# Fitting a nanobody to a charged site on a MerR family regulator

A surface rich in arginine, lysine and acidic residues poses a chemical problem: a binder that covers it displaces water from charged groups and must offer something in return. The site studied here, on a MerR family transcriptional regulator from Hyphomicrobiales, mixed such charges with a tryptophan and a proline. The binder was a 119-residue nanobody. Every structure, and every gain, loss or lack of effect described below, was estimated by computation rather than measured.

Target sequence: MTQSQALLSPSEAARLLGVSSKALRLYEERGFIKPLRDAAGWRHYGPDQIARLRQVVAFRGLGLSLKQIAGVLNGASEGL

Starting nanobody: EVQLQESGGGLVQAGGSLRLSCAASGRTSSFDRMGWFRQAPGKEREFVAEILLSDGYAYYADSVKGRFTISRDNAKNTVYLQMNSLKPEDTAVYYCAAEDEYDPSLQYWGQGTQVTVSS

Predicted starting complex, target first:
Amino acid sequence: MTQSQALLSPSEAARLLGVSSKALRLYEERGFIKPLRDAAGWRHYGPDQIARLRQVVAFRGLGLSLKQIAGVLNGASEGL
Amino acid sequence: EVQLQESGGGLVQAGGSLRLSCAASGRTSSFDRMGWFRQAPGKEREFVAEILLSDGYAYYADSVKGRFTISRDNAKNTVYLQMNSLKPEDTAVYYCAAEDEYDPSLQYWGQGTQVTVSS
Repeated sequence: MTQSQALLSPSEAARLLGVSSKALRLYEERGFIKPLRDAAGWRHYGPDQIARLRQVVAFRGLGLSLKQIAGVLNGASEGL
Repeated sequence: EVQLQESGGGLVQAGGSLRLSCAASGRTSSFDRMGWFRQAPGKEREFVAEILLSDGYAYYADSVKGRFTISRDNAKNTVYLQMNSLKPEDTAVYYCAAEDEYDPSLQYWGQGTQVTVSS
């Protein structure tokens, strides 16, 4: 079992999530995720980042604003 | 078959400028991004800058923001690193790198070019 499929480049993440690279940059800039550096030093997204981004994309598809999504996800994080 | 060739390194006084170039050849159509990394003697290689080939958006390490600019030539598979306000701490071998769009484990690296900044 390899970890390479769990670590995605920005382009891979955009394709997986069905969004533009610009949308991913917006979500990153708004603080929904913080990307990681892979072993070579490249910016990438790990499983936790991808899971968070899937939630953001799903809520956007339901019509929620980014402000509303931040409220939901911050509350979920605190309820662990 | 993919080859990355850096050029433009050299000796420069602190406060000076250099422009590095990286020419890519071979099967380059699948590149997702290109970038610059550097390694000083006895230190781990560190990220300097990257540029996304899809739209030209650039990212920088905090230590070089405002001083370095990565750019690319739309007509060629060439990226540049404009380095201004150079400091002795910028002394390193600078490597050009590229990552494949579909398989990020396919990473290509140049041989490096030495940049030496004298105080």

Residues are numbered sequentially along each chain, not by an antibody scheme. All changes were made in the nanobody, each variant being built on and compared with the parent, the best design up to that point.

## 1. G35P, D55L and Y59P

In CDR1, G35 grazed target W42. In CDR2, D55 formed a salt bridge with target R25, and Y59 packed against and hydrogen-bonded to target R43. The combination was predicted to be damaging, and it was dropped. No reliable complex emerged. Lost polar contacts or backbone strain from the prolines could each have been responsible.

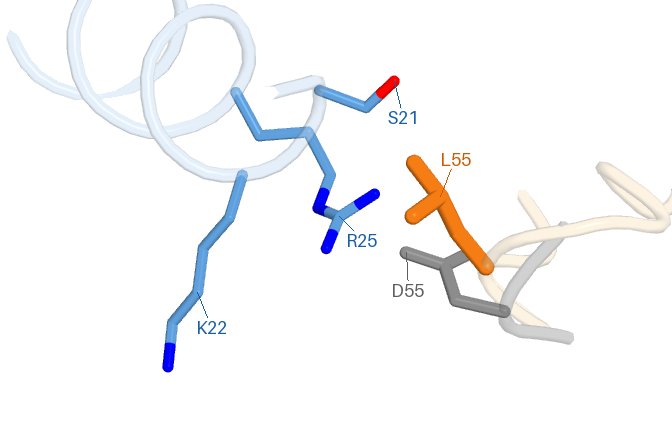
D55L is overlaid on the parent's pose near target S21, K22 and R25, with the old side chain gray, the new one orange and target residues blue. Dashes in these pictures mark polar contacts in a single prediction; the description keeps to bonds found in a majority of the models.

## 2. R33N

R33 in CDR1 lay against target W42 and hydrogen-bonded to the backbone of target R43, close to that residue's like charge. The calculation disfavored asparagine, so arginine stayed. The variant could not be placed with confidence, suggesting that arginine's reach and packing mattered more than any repulsion.

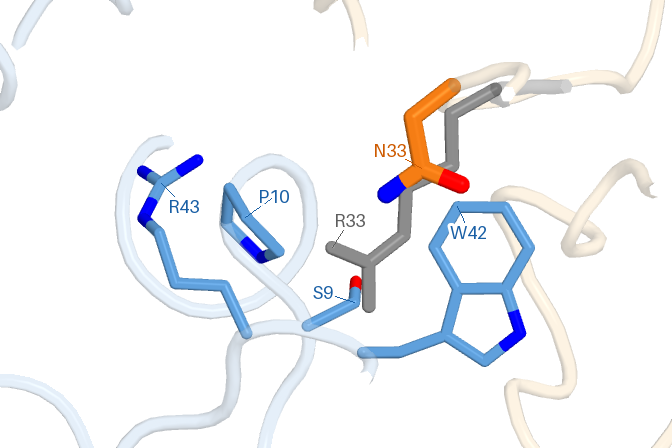
R33N is shown with target S9, P10, W42 and R43.

## 3. Y57V, E99M and Y102R

Y57 in CDR2 packed on target R25 and hydrogen-bonded to target E29. In CDR3, E99 touched target W42 while sitting near the like charge of target D38, and Y102 rested on target R15. These changes were predicted to be strongly advantageous, and the variant became the parent.

V57 fitted against target S21, K22 and R25, M99 packed on target W42 and H44, and R102 had no persistent partner. Elsewhere, L52 gained contact with target P10 and D55 lost its salt bridge. Methionine plausibly helped by covering the tryptophan without bringing a carboxylate near target D38, but the contributions could not be separated.

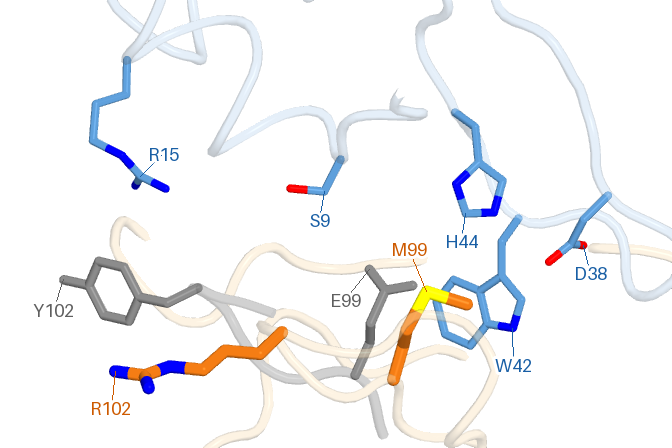
E99M and Y102R are shown with target S9, R15, D38, W42 and H44.

## 4. R33Y, Y59F and M99Y

R33 packed on target S9, P10 and W42 and retained its backbone hydrogen bond. Y59 contacted target P10, R25, E28 and R43, while M99 met target W42 and H44. The calculation strongly disfavored this variant, leaving the parent unchanged. No dependable pose was found. Rigid rings may have fitted poorly where two flexible chains had flanked the tryptophan, though the missing hydroxyl at position 59 could also have mattered.

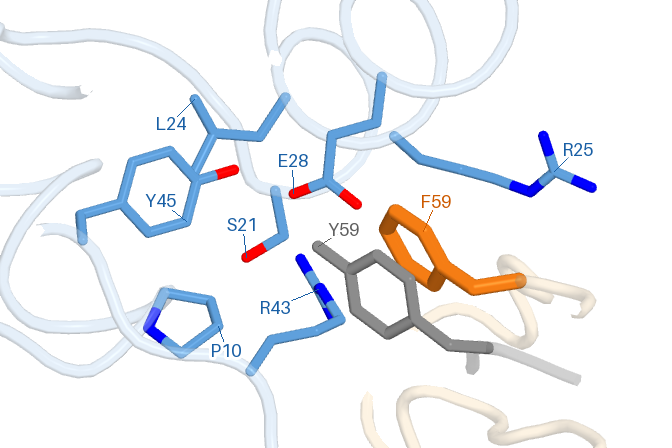
Y59F is shown among target P10, R25, E28 and R43.

## 5. P104I and Q107R

In CDR3, P104 only brushed target H44, whereas Q107 hydrogen-bonded to target D38 and W42. The pair was predicted to be severely damaging and was discarded. Without a credible complex, the cause remained uncertain: arginine may have been too long for glutamine's place, or removing proline may have loosened the loop.

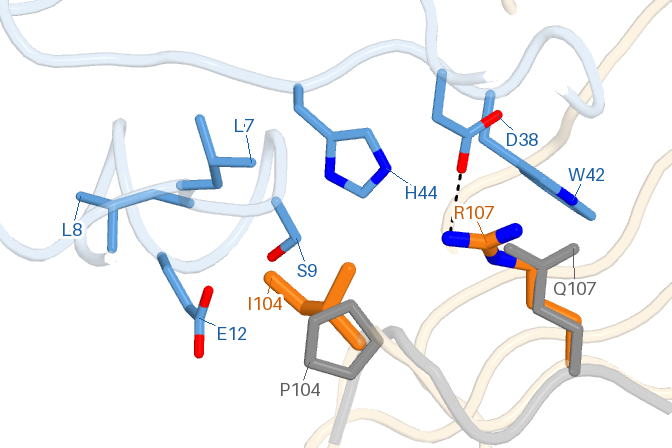
Q107R and P104I are shown with target E12, D38, W42 and H44.

## 6. Y59W

Y59 lay among target P10, R25, E28 and R43. Tryptophan was favored by the calculation and was carried forward. W59 preserved the packing on the proline and both arginines, and hydrogen-bonded to target E28. The indole probably suited this spot because it offered a broad face to the arginines and an NH donor to the carboxylate.

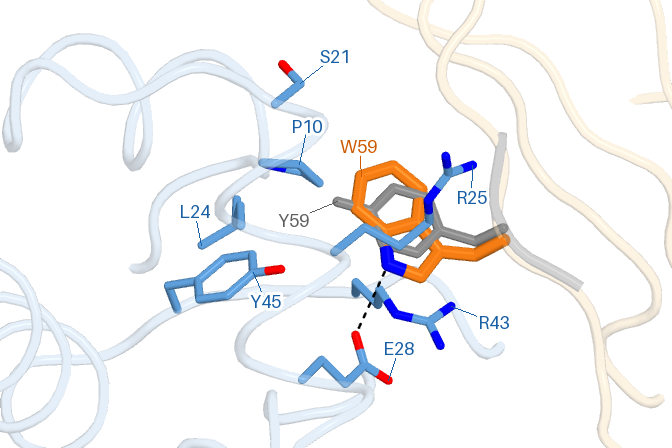
Y59W is shown among target P10, R25, E28 and R43.

## 7. S54T

S54 in CDR2 made only glancing contact with target S11. Threonine was predicted to be tolerated, with no clear gain, so serine remained. The contact stayed marginal, and the added methyl group apparently found little to do.

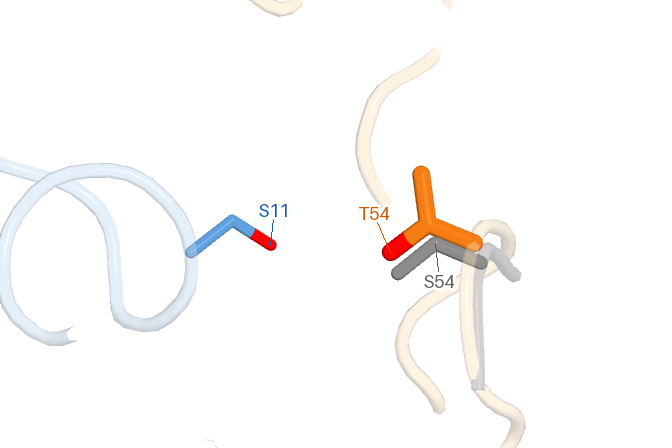
S54T is shown beside target S11.

## 8. R33H and G35F

R33 packed on target P10 and W42 and bonded to the backbone of target R43, while G35 lay at the edge of target W42. This variant was heavily disfavored by the calculation and was set aside. Its position on the target was unresolved. Histidine may have lacked the necessary reach, and phenylalanine may have filled space needed by the target's tryptophan.

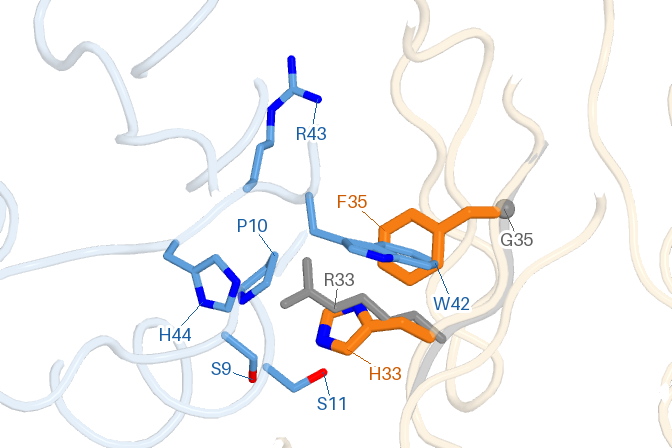
R33H and G35F are overlaid on the parent's pose near target P10, W42 and R43.

## 9. E50L

E50 in CDR2 packed on target W42 and R43 and formed a salt bridge with the latter. Leucine was predicted to be highly damaging, and glutamate was kept. No confident arrangement survived this single change, probably because leucine could offer packing but no partner for the arginine's charge.

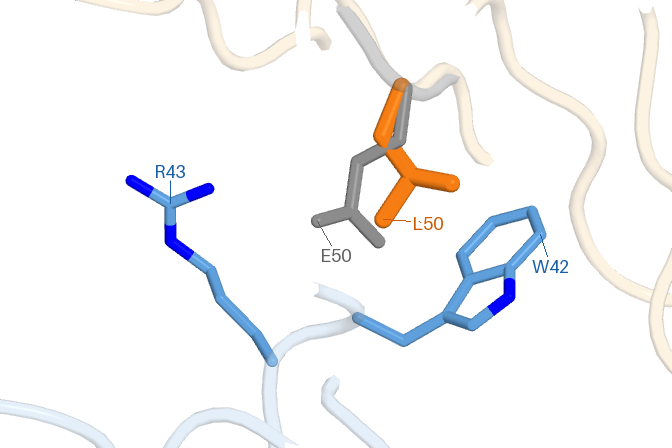
E50L is overlaid on the parent's pose beside target W42 and R43.

## 10. D100R and L106I

Neither D100 nor L106, both in CDR3, touched the target consistently. The calculation found the pair essentially neutral, and the parent stood. The new side chains also lacked steady contacts. Nearby, the backbone of R102 hydrogen-bonded to target E12, but E101 pressed against that same acidic residue, so attraction and repulsion may have cancelled.

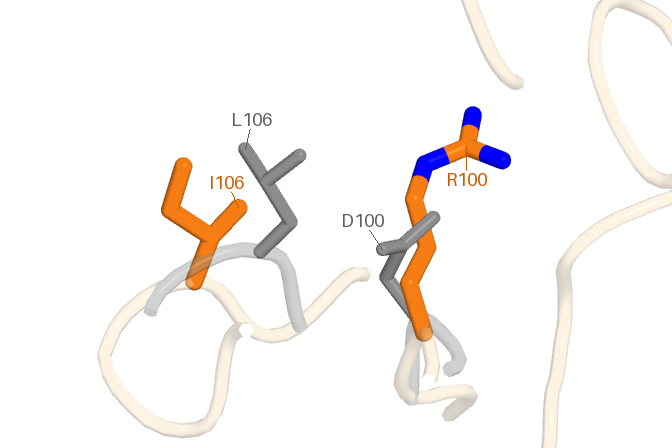
D100R and L106I are shown with no target residue near enough to draw.

## 11. E50Q and V57P

E50 supplied the salt bridge to target R43, and V57 packed on target S21, K22 and R25. The calculation strongly disfavored the pair, which was not retained. No trustworthy pose resulted. As with leucine, glutamine removed the negative charge at position 50, although proline could independently have distorted CDR2.

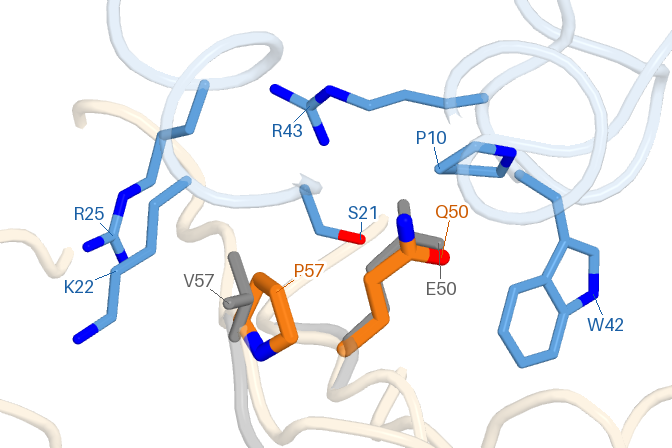
E50Q and V57P are overlaid on the parent's pose with target S21, K22, R25, W42 and R43.

## 12. D32T and R33V

D32 in CDR1 hydrogen-bonded to target S11, while R33 contacted target P10, W42 and the backbone of R43. Changing both was predicted to be damaging, so the parent was retained. T32 had no steady partner, and V33 kept only the packing on target W42. Despite new contacts elsewhere, the A58 backbone lost its hydrogen bond to target R25, and L52 left target P10. The two β-branched residues seemed unable to reproduce the original polar contacts.

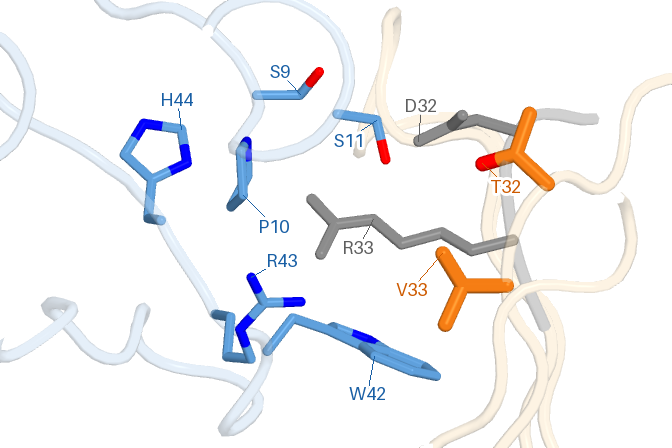
R33V and D32T are shown with target P10, S11, W42 and R43.

## 13. Q107G

Q107 hydrogen-bonded to target D38 and W42. Glycine was disfavored by the calculation, and glutamine stayed. Both bonds vanished, as did contacts from D32 to target S11 and from framework F37 to target A40. The glutamine amide therefore appeared to help seat the wider interface.

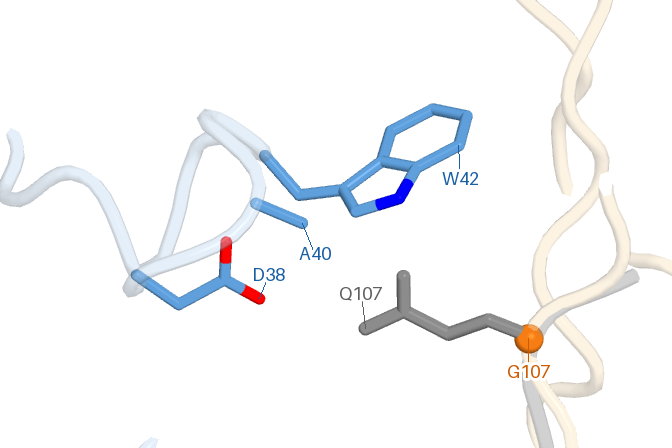
Q107G is shown with target D38, A40 and W42.

## 14. F31L and D100R

Neither F31 in CDR1 nor D100 had a lasting target contact. Together, the changes were predicted to be advantageous, giving a new parent. L31 and R100 also made no steady contact, but R102 formed a salt bridge with target E12, even as E101 approached that like charge. The benefit was presumably indirect, perhaps through loop positioning. Because D100R had been neutral alongside L106I and neither change was tested alone, the credit could not be assigned.

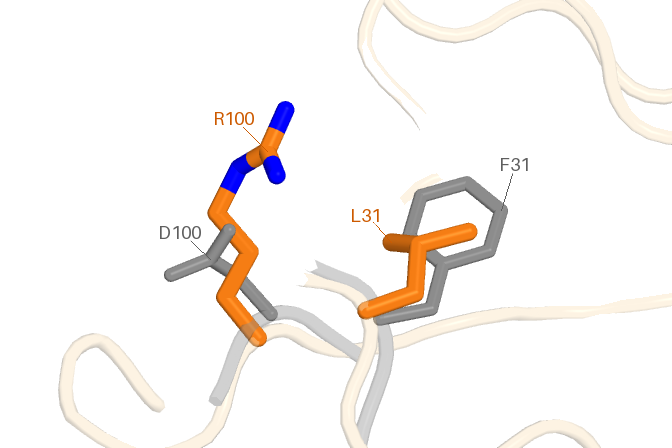
F31L and D100R are shown with no target residue within drawing range.

## 15. V57W, W59K and Q107M

V57 lay against target S21, K22 and R25. W59 packed on target P10, R25 and R43 and bonded to target E28, while Q107 bonded to target D38 and W42. The set was predicted to be very damaging and was abandoned. No convincing complex formed in the model. Crowding at position 57, a positive charge between the target's arginines and loss of the amide at position 107 were all plausible causes.

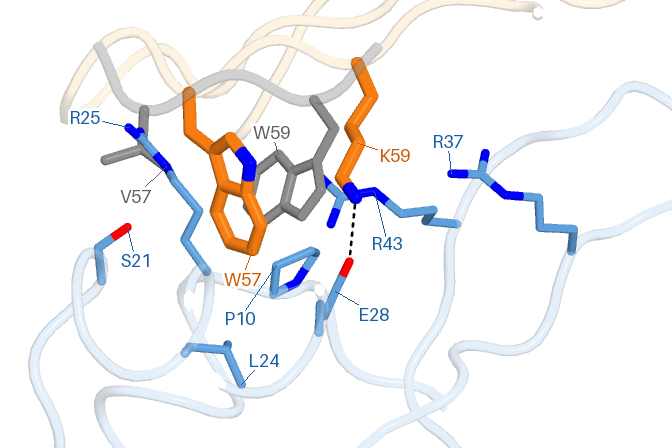
V57W and W59K are overlaid on the parent's pose among target P10, S21, R25, E28 and R43.

## 16. L52Q and R102K

L52 in CDR2 packed on target P10, and R102 paired with target E12. The calculation disfavored this variant by a wide margin, and the parent remained. K102 preserved the salt bridge, while Q52 hydrogen-bonded to target S11 instead of covering the proline. W59 also lost contact with target P10, and R33 approached the like charge of target R43. Poorer nonpolar packing was a likely cause, although an effect of lysine could not be excluded.

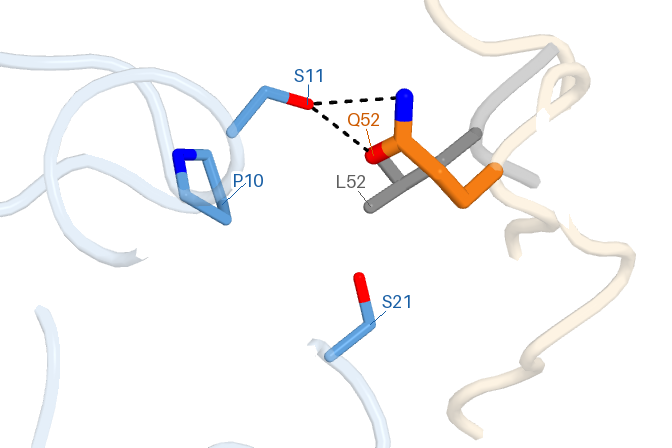
L52Q is shown with target P10, S11 and S21.

## What the predictions favor at this site

The best design was variant 14, which carried F31L, Y57V, Y59W, E99M, D100R and Y102R. The calculation greatly favored it over the start and placed its interface with confidence.

Final nanobody: EVQLQESGGGLVQAGGSLRLSCAASGRTSSLDRMGWFRQAPGKEREFVAEILLSDGVAWYADSVKGRFTISRDNAKNTVYLQMNSLKPEDTAVYYCAAMRERDPSLQYWGQGTQVTVSS

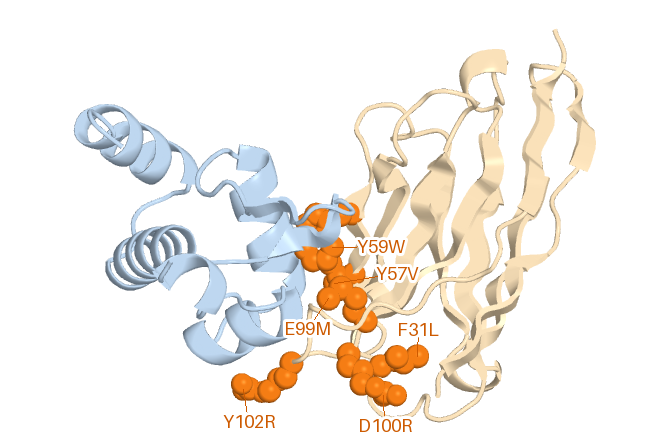
The final complex shows the target in pale blue, the nanobody in pale orange and the side chains that differ from the start as orange spheres.

The predictions favored enclosing target W42 with the nanobody's R33, F37, E50, A97 and M99, and supplying matched polar partners around it. Single changes gave the clearest support for a long arginine at position 33, a carboxylate at 50 facing target R43, a glutamine at 107 bonding to target D38 and W42, and a tryptophan at 59 lying against the target's arginines and bonding to its E28.

Combined changes suggested, less firmly, a flexible nonpolar chain at 99, a compact one at 57, leucine at 52 over target P10 and aspartate at 32 beside target S11. In the final model, E101 and R102 paired with target R15 and E12, respectively. The changes to avoid were neutralizing position 50, shortening 33 and removing the amide at 107. Variants with prolines in CDR2 or a substitution at G35 were also disfavored, though always in company with other changes.